A histidine perched in a short loop between two strands is the most distinctive residue of this site on the B5 domain of the phenylalanine–tRNA ligase beta subunit from Blochmanniella floridana. The nearby strands present a mixture of isoleucines, polar amides and charged side chains. An antibody Fv was varied against this surface one mutation at a time, and each candidate was compared with the working design, meaning the best sequence up to that point. All structures and effects on binding described here were predicted, and none was measured.

Target sequence: PKIKIIKLHRSKLNMILGFYIPDQKIINILTNLGFQVETQGHNWIVSTPSWRFDINIEENVISEIIRIYGYNHIPK

Starting Fv: VH: QITLKESGPTLVKPTQTLTLTCTFSGFSLTTPGKGVSWIRQPPGKALEWLASIDWDDKKSYNPSLKSRLTVTKDTSKNQVVLTMTNMDPVDTATYYCARSDDDIIDYWGQGTLVTVSS VL: DIQMTQSPSSLSTSVGDRVTITCRASQDVKYLVAWYQQKPGKAPKLLIYDADKLQSGVASRFSGSGSGTDFTFTISSLQPEDVATYFCQQYKDNLYTFGQGTKLEIK

Residues are numbered sequentially along each chain, without an antibody numbering scheme. Antibody residues carry the label VH or VL, and unlabelled residues belong to the target.

The first candidate, VH D103N in CDR-H3, was predicted to destabilize the complex. Asparagine kept roughly the size and shape of the aspartate while removing its negative charge. Neither the starting Fv nor this variant could be placed reliably on the target, so no particular contact could explain the difference. The starting sequence remained the working design.

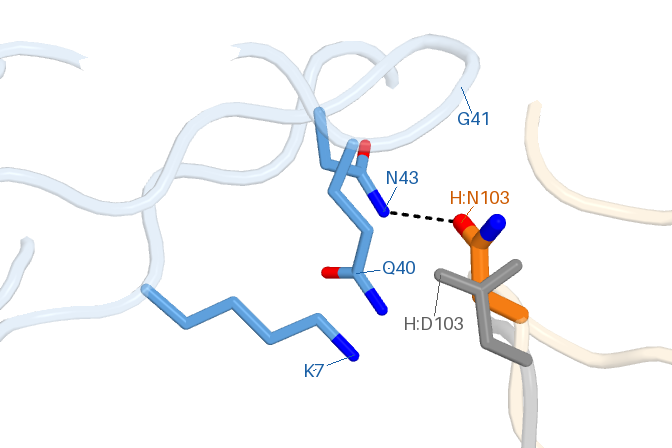
VH D103N is shown with the old side chain in gray, the new one in orange, and target residues Lys7, Gln40, Gly41 and Asn43 in blue. The close-ups each come from a single predicted structure, whose polar contacts are dashed; a bond that most other predictions lack is treated as absent in the text.

VL L32S, in CDR-L1, was predicted to be deleterious. It exchanged a branched hydrophobic side chain for a small hydroxyl-bearing one, which generally leaves less nonpolar surface to bury. The binding orientation was uncertain both before and after the mutation, so that explanation rested on chemistry alone. The leucine was kept.

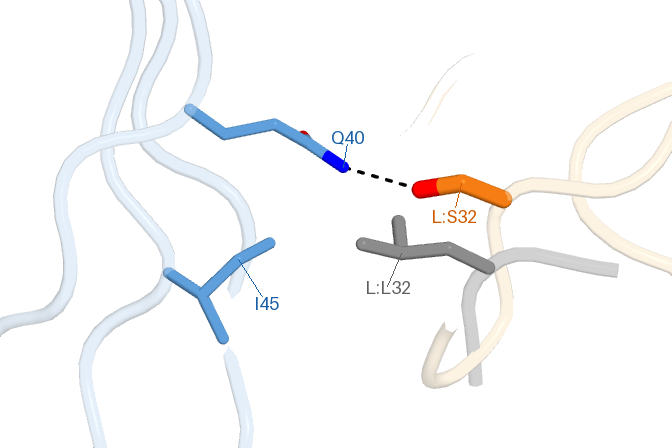
VL L32S is shown with target residues Gln40 and Ile45.

VL D93G, in CDR-L3, was predicted to stabilize the complex. The Fv now took up a well-defined position on the target, in which the backbone of VL Gly93 formed a hydrogen bond to Gln40. Glycine has no side chain to accommodate and can adopt backbone angles that are costly for other residues. Either property may have let the loop approach the target strand, although the uncertain starting structure prevented a direct comparison. This candidate became the working design.

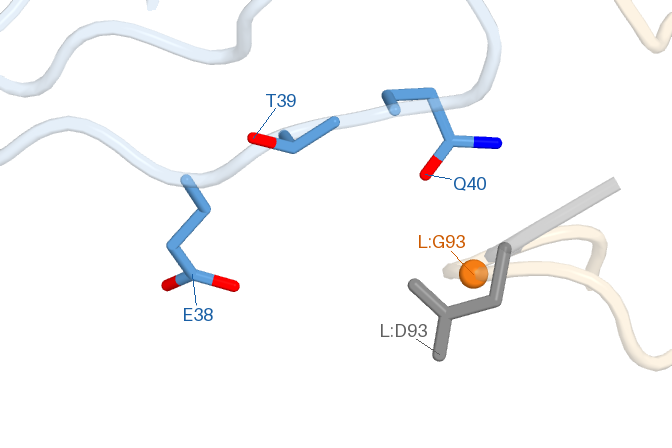
VL D93G is shown with target residues Glu38, Thr39 and Gln40.

On that background, VL Y31L in CDR-L1 was predicted to be strongly beneficial. The tyrosine had rested against Ile5, Ile6 and Lys7 and had hydrogen-bonded to the Lys7 backbone. Leucine gave up the contacts with Lys7 but stayed against both isoleucines, where a compact aliphatic side chain plausibly fitted better than a long aromatic one.

The interface also shifted around His42, which gained a hydrogen bond with VH Asp102 while losing its hydrogen bond with VH Asp54 and its packing with VH Asp56. The benefit may therefore have come partly from a change in how the whole Fv sat, a reason to look beyond the mutated residue when reading any result. The working design now carried VL Y31L/D93G.

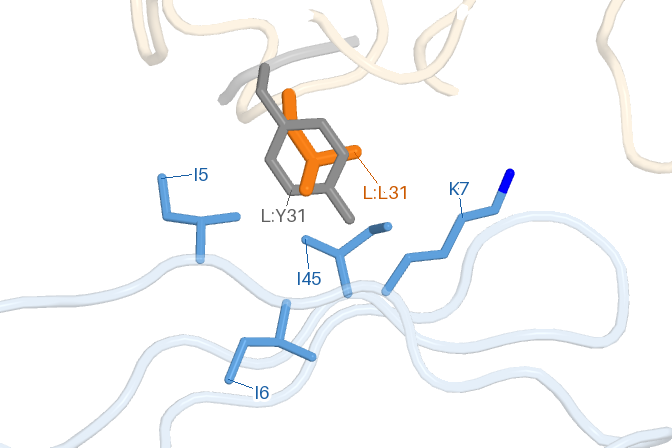
VL Y31L is shown with target residues Ile5, Ile6, Lys7 and Ile45.

The next candidate, VH D102L in CDR-H3, was predicted to destabilize the complex severely. The aspartate had formed hydrogen bonds to His42 and Asn43, and with leucine in its place the Fv no longer had a dependable orientation. Leucine is branched like aspartate, but its side chain cannot form hydrogen bonds, which probably made it a poor partner for this polar turn of the target. VH Asp102 was retained.

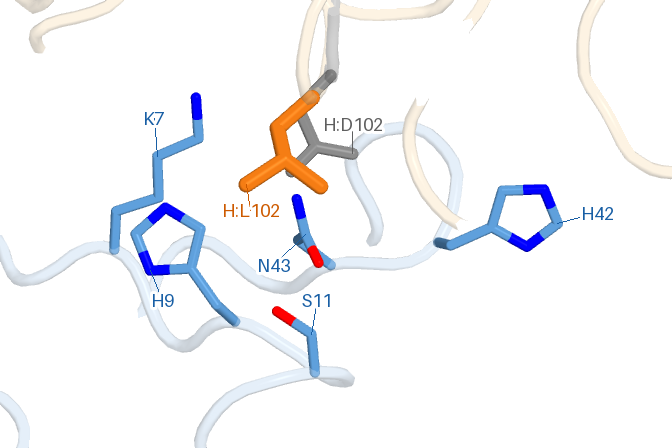
VH D102L is shown with target residues Lys7, His9, Ser11, His42 and Asn43.

VH D103N was then tried on the VL Y31L/D93G background, where it was predicted to be strongly deleterious. This time the contacts could be read, and both aspartate and asparagine hydrogen-bonded to Gln40. The direct contact thus did not account for the penalty. One possible cause was the loss of negative charge, which can act over a longer range than a hydrogen bond. The working design was unchanged.

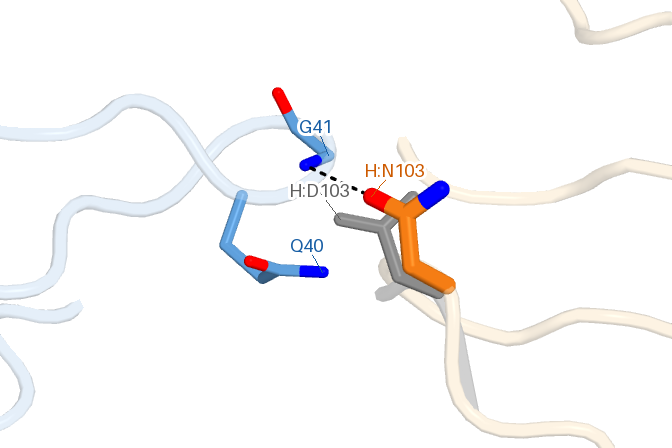
VH D103N is shown with target residues Gln40 and Gly41, with the earlier binder superimposed on the new pose.

For VL L32Q in CDR-L1, the prediction was a large destabilization. In the working design, the leucine lay against Gln40 and Ile45, whereas the glutamine variant could not be positioned with confidence. Serine and glutamine differ considerably in length, yet both fared worse than leucine. Together they suggested that this position needed nonpolar surface to cover Ile45, and the leucine stayed.

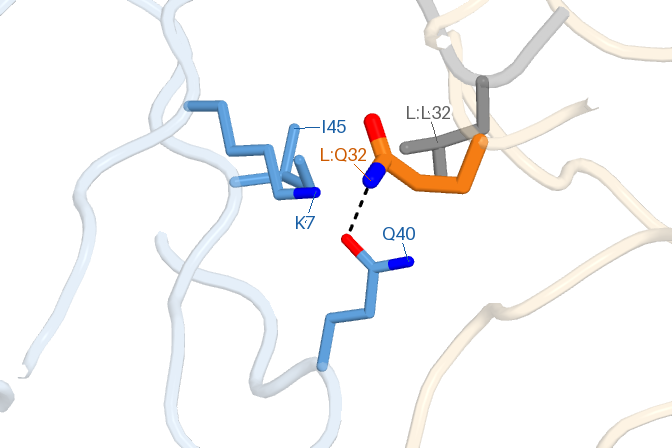
VL L32Q is shown with target residues Lys7, Gln40 and Ile45.

VL G93S, in CDR-L3, was predicted to be highly deleterious. Glycine had supplied a backbone hydrogen bond to Gln40, and with serine the placement of the Fv became uncertain, as it had been with aspartate. Serine has the same backbone groups available for bonding, so the likelier problem was the bulk of its side chain or its narrower range of backbone conformations. The candidate was set aside.

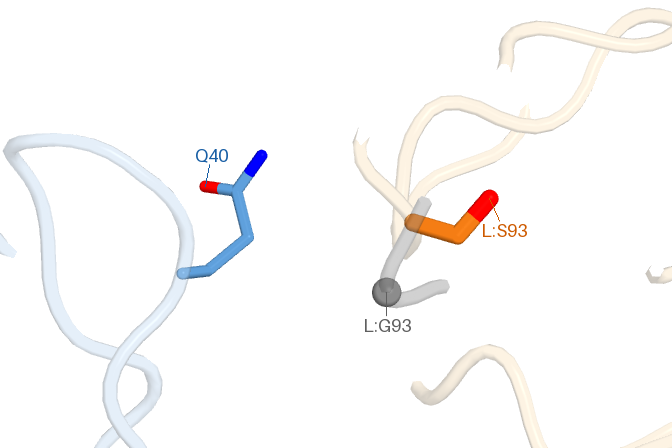
VL G93S is shown with target residue Gln40.

In CDR-H1, VH P32N was predicted to be neutral. The proline had only grazed His42, and the asparagine made no persistent contact with the target, as might be expected of a tolerant position at the rim. The hydrogen bond between VH Asp102 and His42 also disappeared without an evident cost, which suggested that this bond was not essential by itself. With no advantage to carry forward, the working design kept its proline.

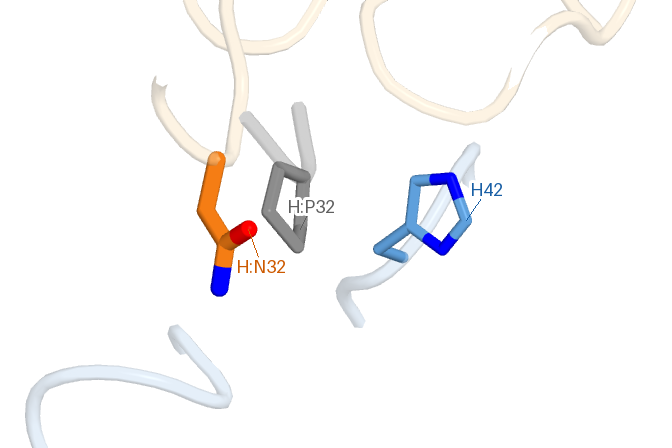
VH P32N is shown with target residue His42.

VL D50G, in CDR-L2, was predicted to destabilize the complex greatly. The aspartate had lain against Lys7 and formed a salt bridge with it, while glycine made no lasting contact. Elsewhere, VH Asp102 traded its hydrogen bond to His42 for a backbone hydrogen bond to Lys7 and contact with His9. VH Asp56 picked up a hydrogen bond to His42, and VL Leu31 lost touch with Ile6. The new interactions apparently could not make up for the missing charge pair, and VL Asp50 was kept.

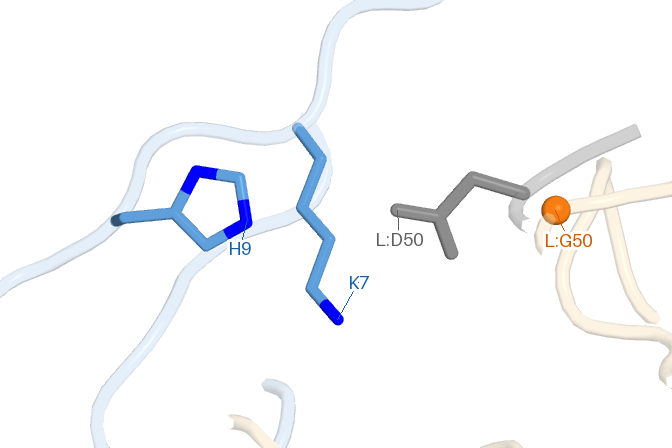
VL D50G is shown with target residues Lys7 and His9.

The CDR-H3 mutation VH I104W was predicted to be deleterious. Isoleucine had made only glancing contact with Lys7, and the much larger tryptophan did no more. Its neighbour VH Asp103 gained a salt bridge with Lys7 and packing against Gln40, but VH Asp102 lost its hydrogen bond to His42 and VL Leu31 came away from Ile6. The added bulk seemed to rearrange the interface without contributing useful packing of its own. The mutation was not adopted.

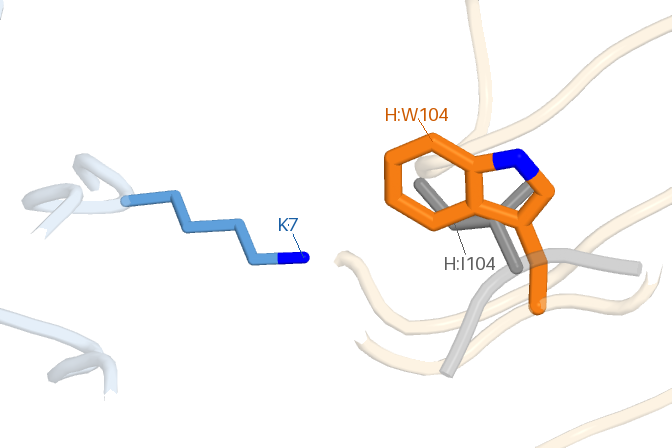
VH I104W is shown with target residue Lys7.

VH D103E, in the same loop, was predicted to stabilize the complex. The aspartate had hydrogen-bonded to Gln40, whereas glutamate only brushed Gln40 and Gly41, so the contacts did not explain the gain. Comparison with asparagine offered a clue: keeping the hydrogen bond without the charge had been unfavorable, while keeping the charge without the bond was favorable. Negative charge thus appeared to matter more here than that particular bond. VH D103E joined VL Y31L/D93G in the working design.

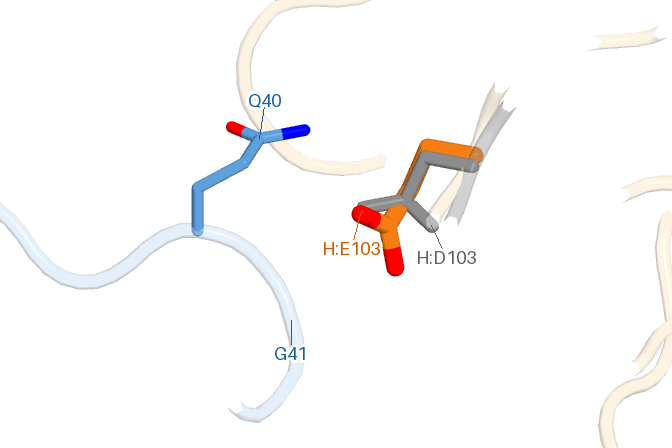
VH D103E is shown with target residues Gln40 and Gly41.

Next came VL D50Q in CDR-L2, which was predicted to be strongly deleterious. Glutamine still reached Lys7 and rested against it, but a neutral amide could not preserve the salt bridge. Much as in the glycine variant, VH Asp102 left His42 for Lys7 and His9, and VH Asp56 hydrogen-bonded to His42. Since both removing the side chain and substituting a neutral one carried large penalties, the carboxylate was most likely the important feature. The aspartate remained.

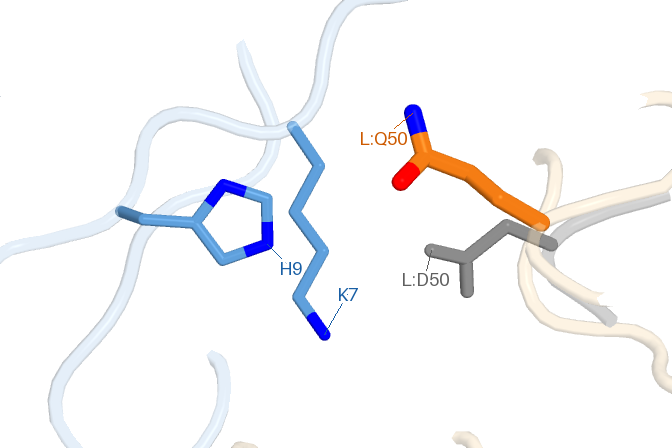
VL D50Q is shown with target residues Lys7 and His9.

With VL K92S in CDR-L3, the complex was predicted to be much less stable. The lysine had formed a salt bridge with Glu38, whereas the short, uncharged serine merely skimmed Gln40. VH Glu103 settled more closely against Gln40, but this evidently did not compensate. The position seemed to need positive charge, reach or both, which this one substitution could not separate. The working design kept VL Lys92.

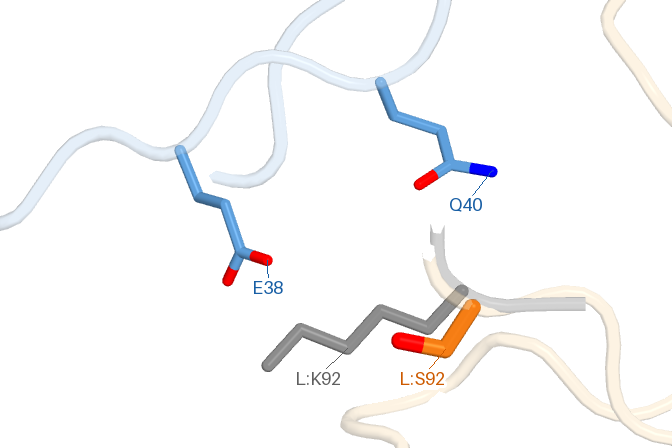
VL K92S is shown with target residues Glu38 and Gln40.

At the adjacent position, VL G93A was predicted to destabilize the complex sharply. Alanine added only a methyl group, yet the backbone hydrogen bond to Gln40 gave way to a marginal contact. Aspartate, serine and alanine had now all ranked below glycine, supporting the inference that a side chain here either crowded the interface or disfavored the loop shape needed to reach Gln40. Glycine was retained.

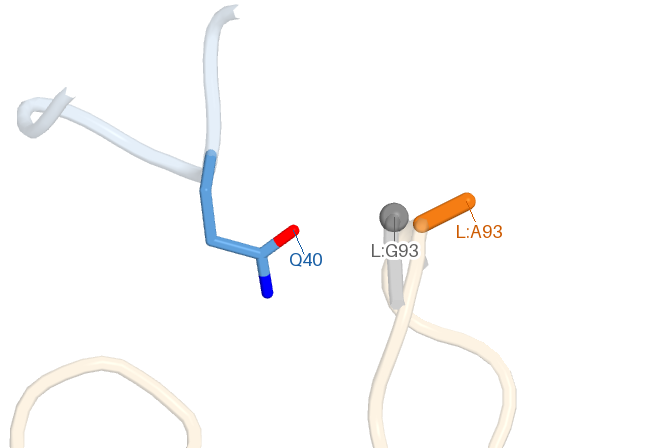
VL G93A is shown with target residue Gln40.

The best design of the series combined VH D103E with VL Y31L/D93G. It was predicted to form a far more stable complex than the starting Fv, and its interface was modelled with confidence.

Final Fv: VH: QITLKESGPTLVKPTQTLTLTCTFSGFSLTTPGKGVSWIRQPPGKALEWLASIDWDDKKSYNPSLKSRLTVTKDTSKNQVVLTMTNMDPVDTATYYCARSDDEIIDYWGQGTLVTVSS VL: DIQMTQSPSSLSTSVGDRVTITCRASQDVKLLVAWYQQKPGKAPKLLIYDADKLQSGVASRFSGSGSGTDFTFTISSLQPEDVATYFCQQYKGNLYTFGQGTKLEIK

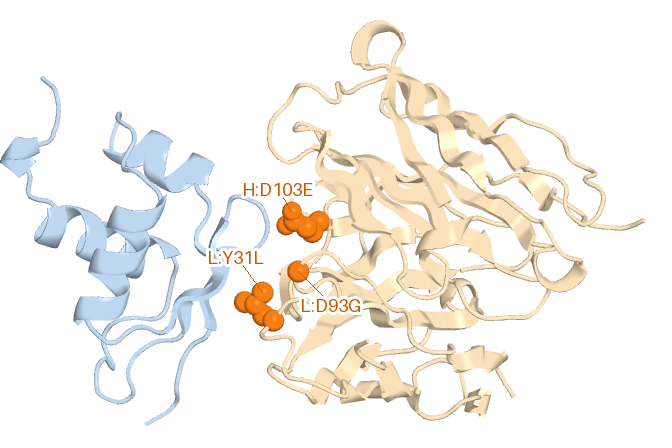
The whole final complex is shown with the target in pale blue, the Fv in pale orange, and the side chains that differ from the start as orange spheres.

Taken together, the predictions favored a binder that covered the target's isoleucines and paired the charges beside them. Leucine suited VL position 31, against Ile5, and VL position 32, against Ile45 and Gln40. VL Lys30 also lay across Ile5 and Ile45 and formed a salt bridge with Glu38, although it was never varied. The charge pairs with direct support from mutations were VL Asp50 with Lys7 and VL Lys92 with Glu38. Gln40 was held by backbone hydrogen bonds from VL Tyr91 and VL Gly93, and glycine was preferred to every alternative tried at the latter position.

At the histidine loop, the predictions favored the polar VH Asp102, hydrogen-bonded to His42 and Asn43, while the untested VH Trp55 rested against His42. VH position 103 did best with an acidic side chain, glutamate ahead of aspartate, and VH position 32 accepted either proline or asparagine. The choices predicted to be worth avoiding were neutral replacements at VL positions 50 and 92 or VH positions 102 and 103, polar side chains at VL position 32, bulky aromatics at VL position 31 or VH position 104, and even a small side chain at VL position 93.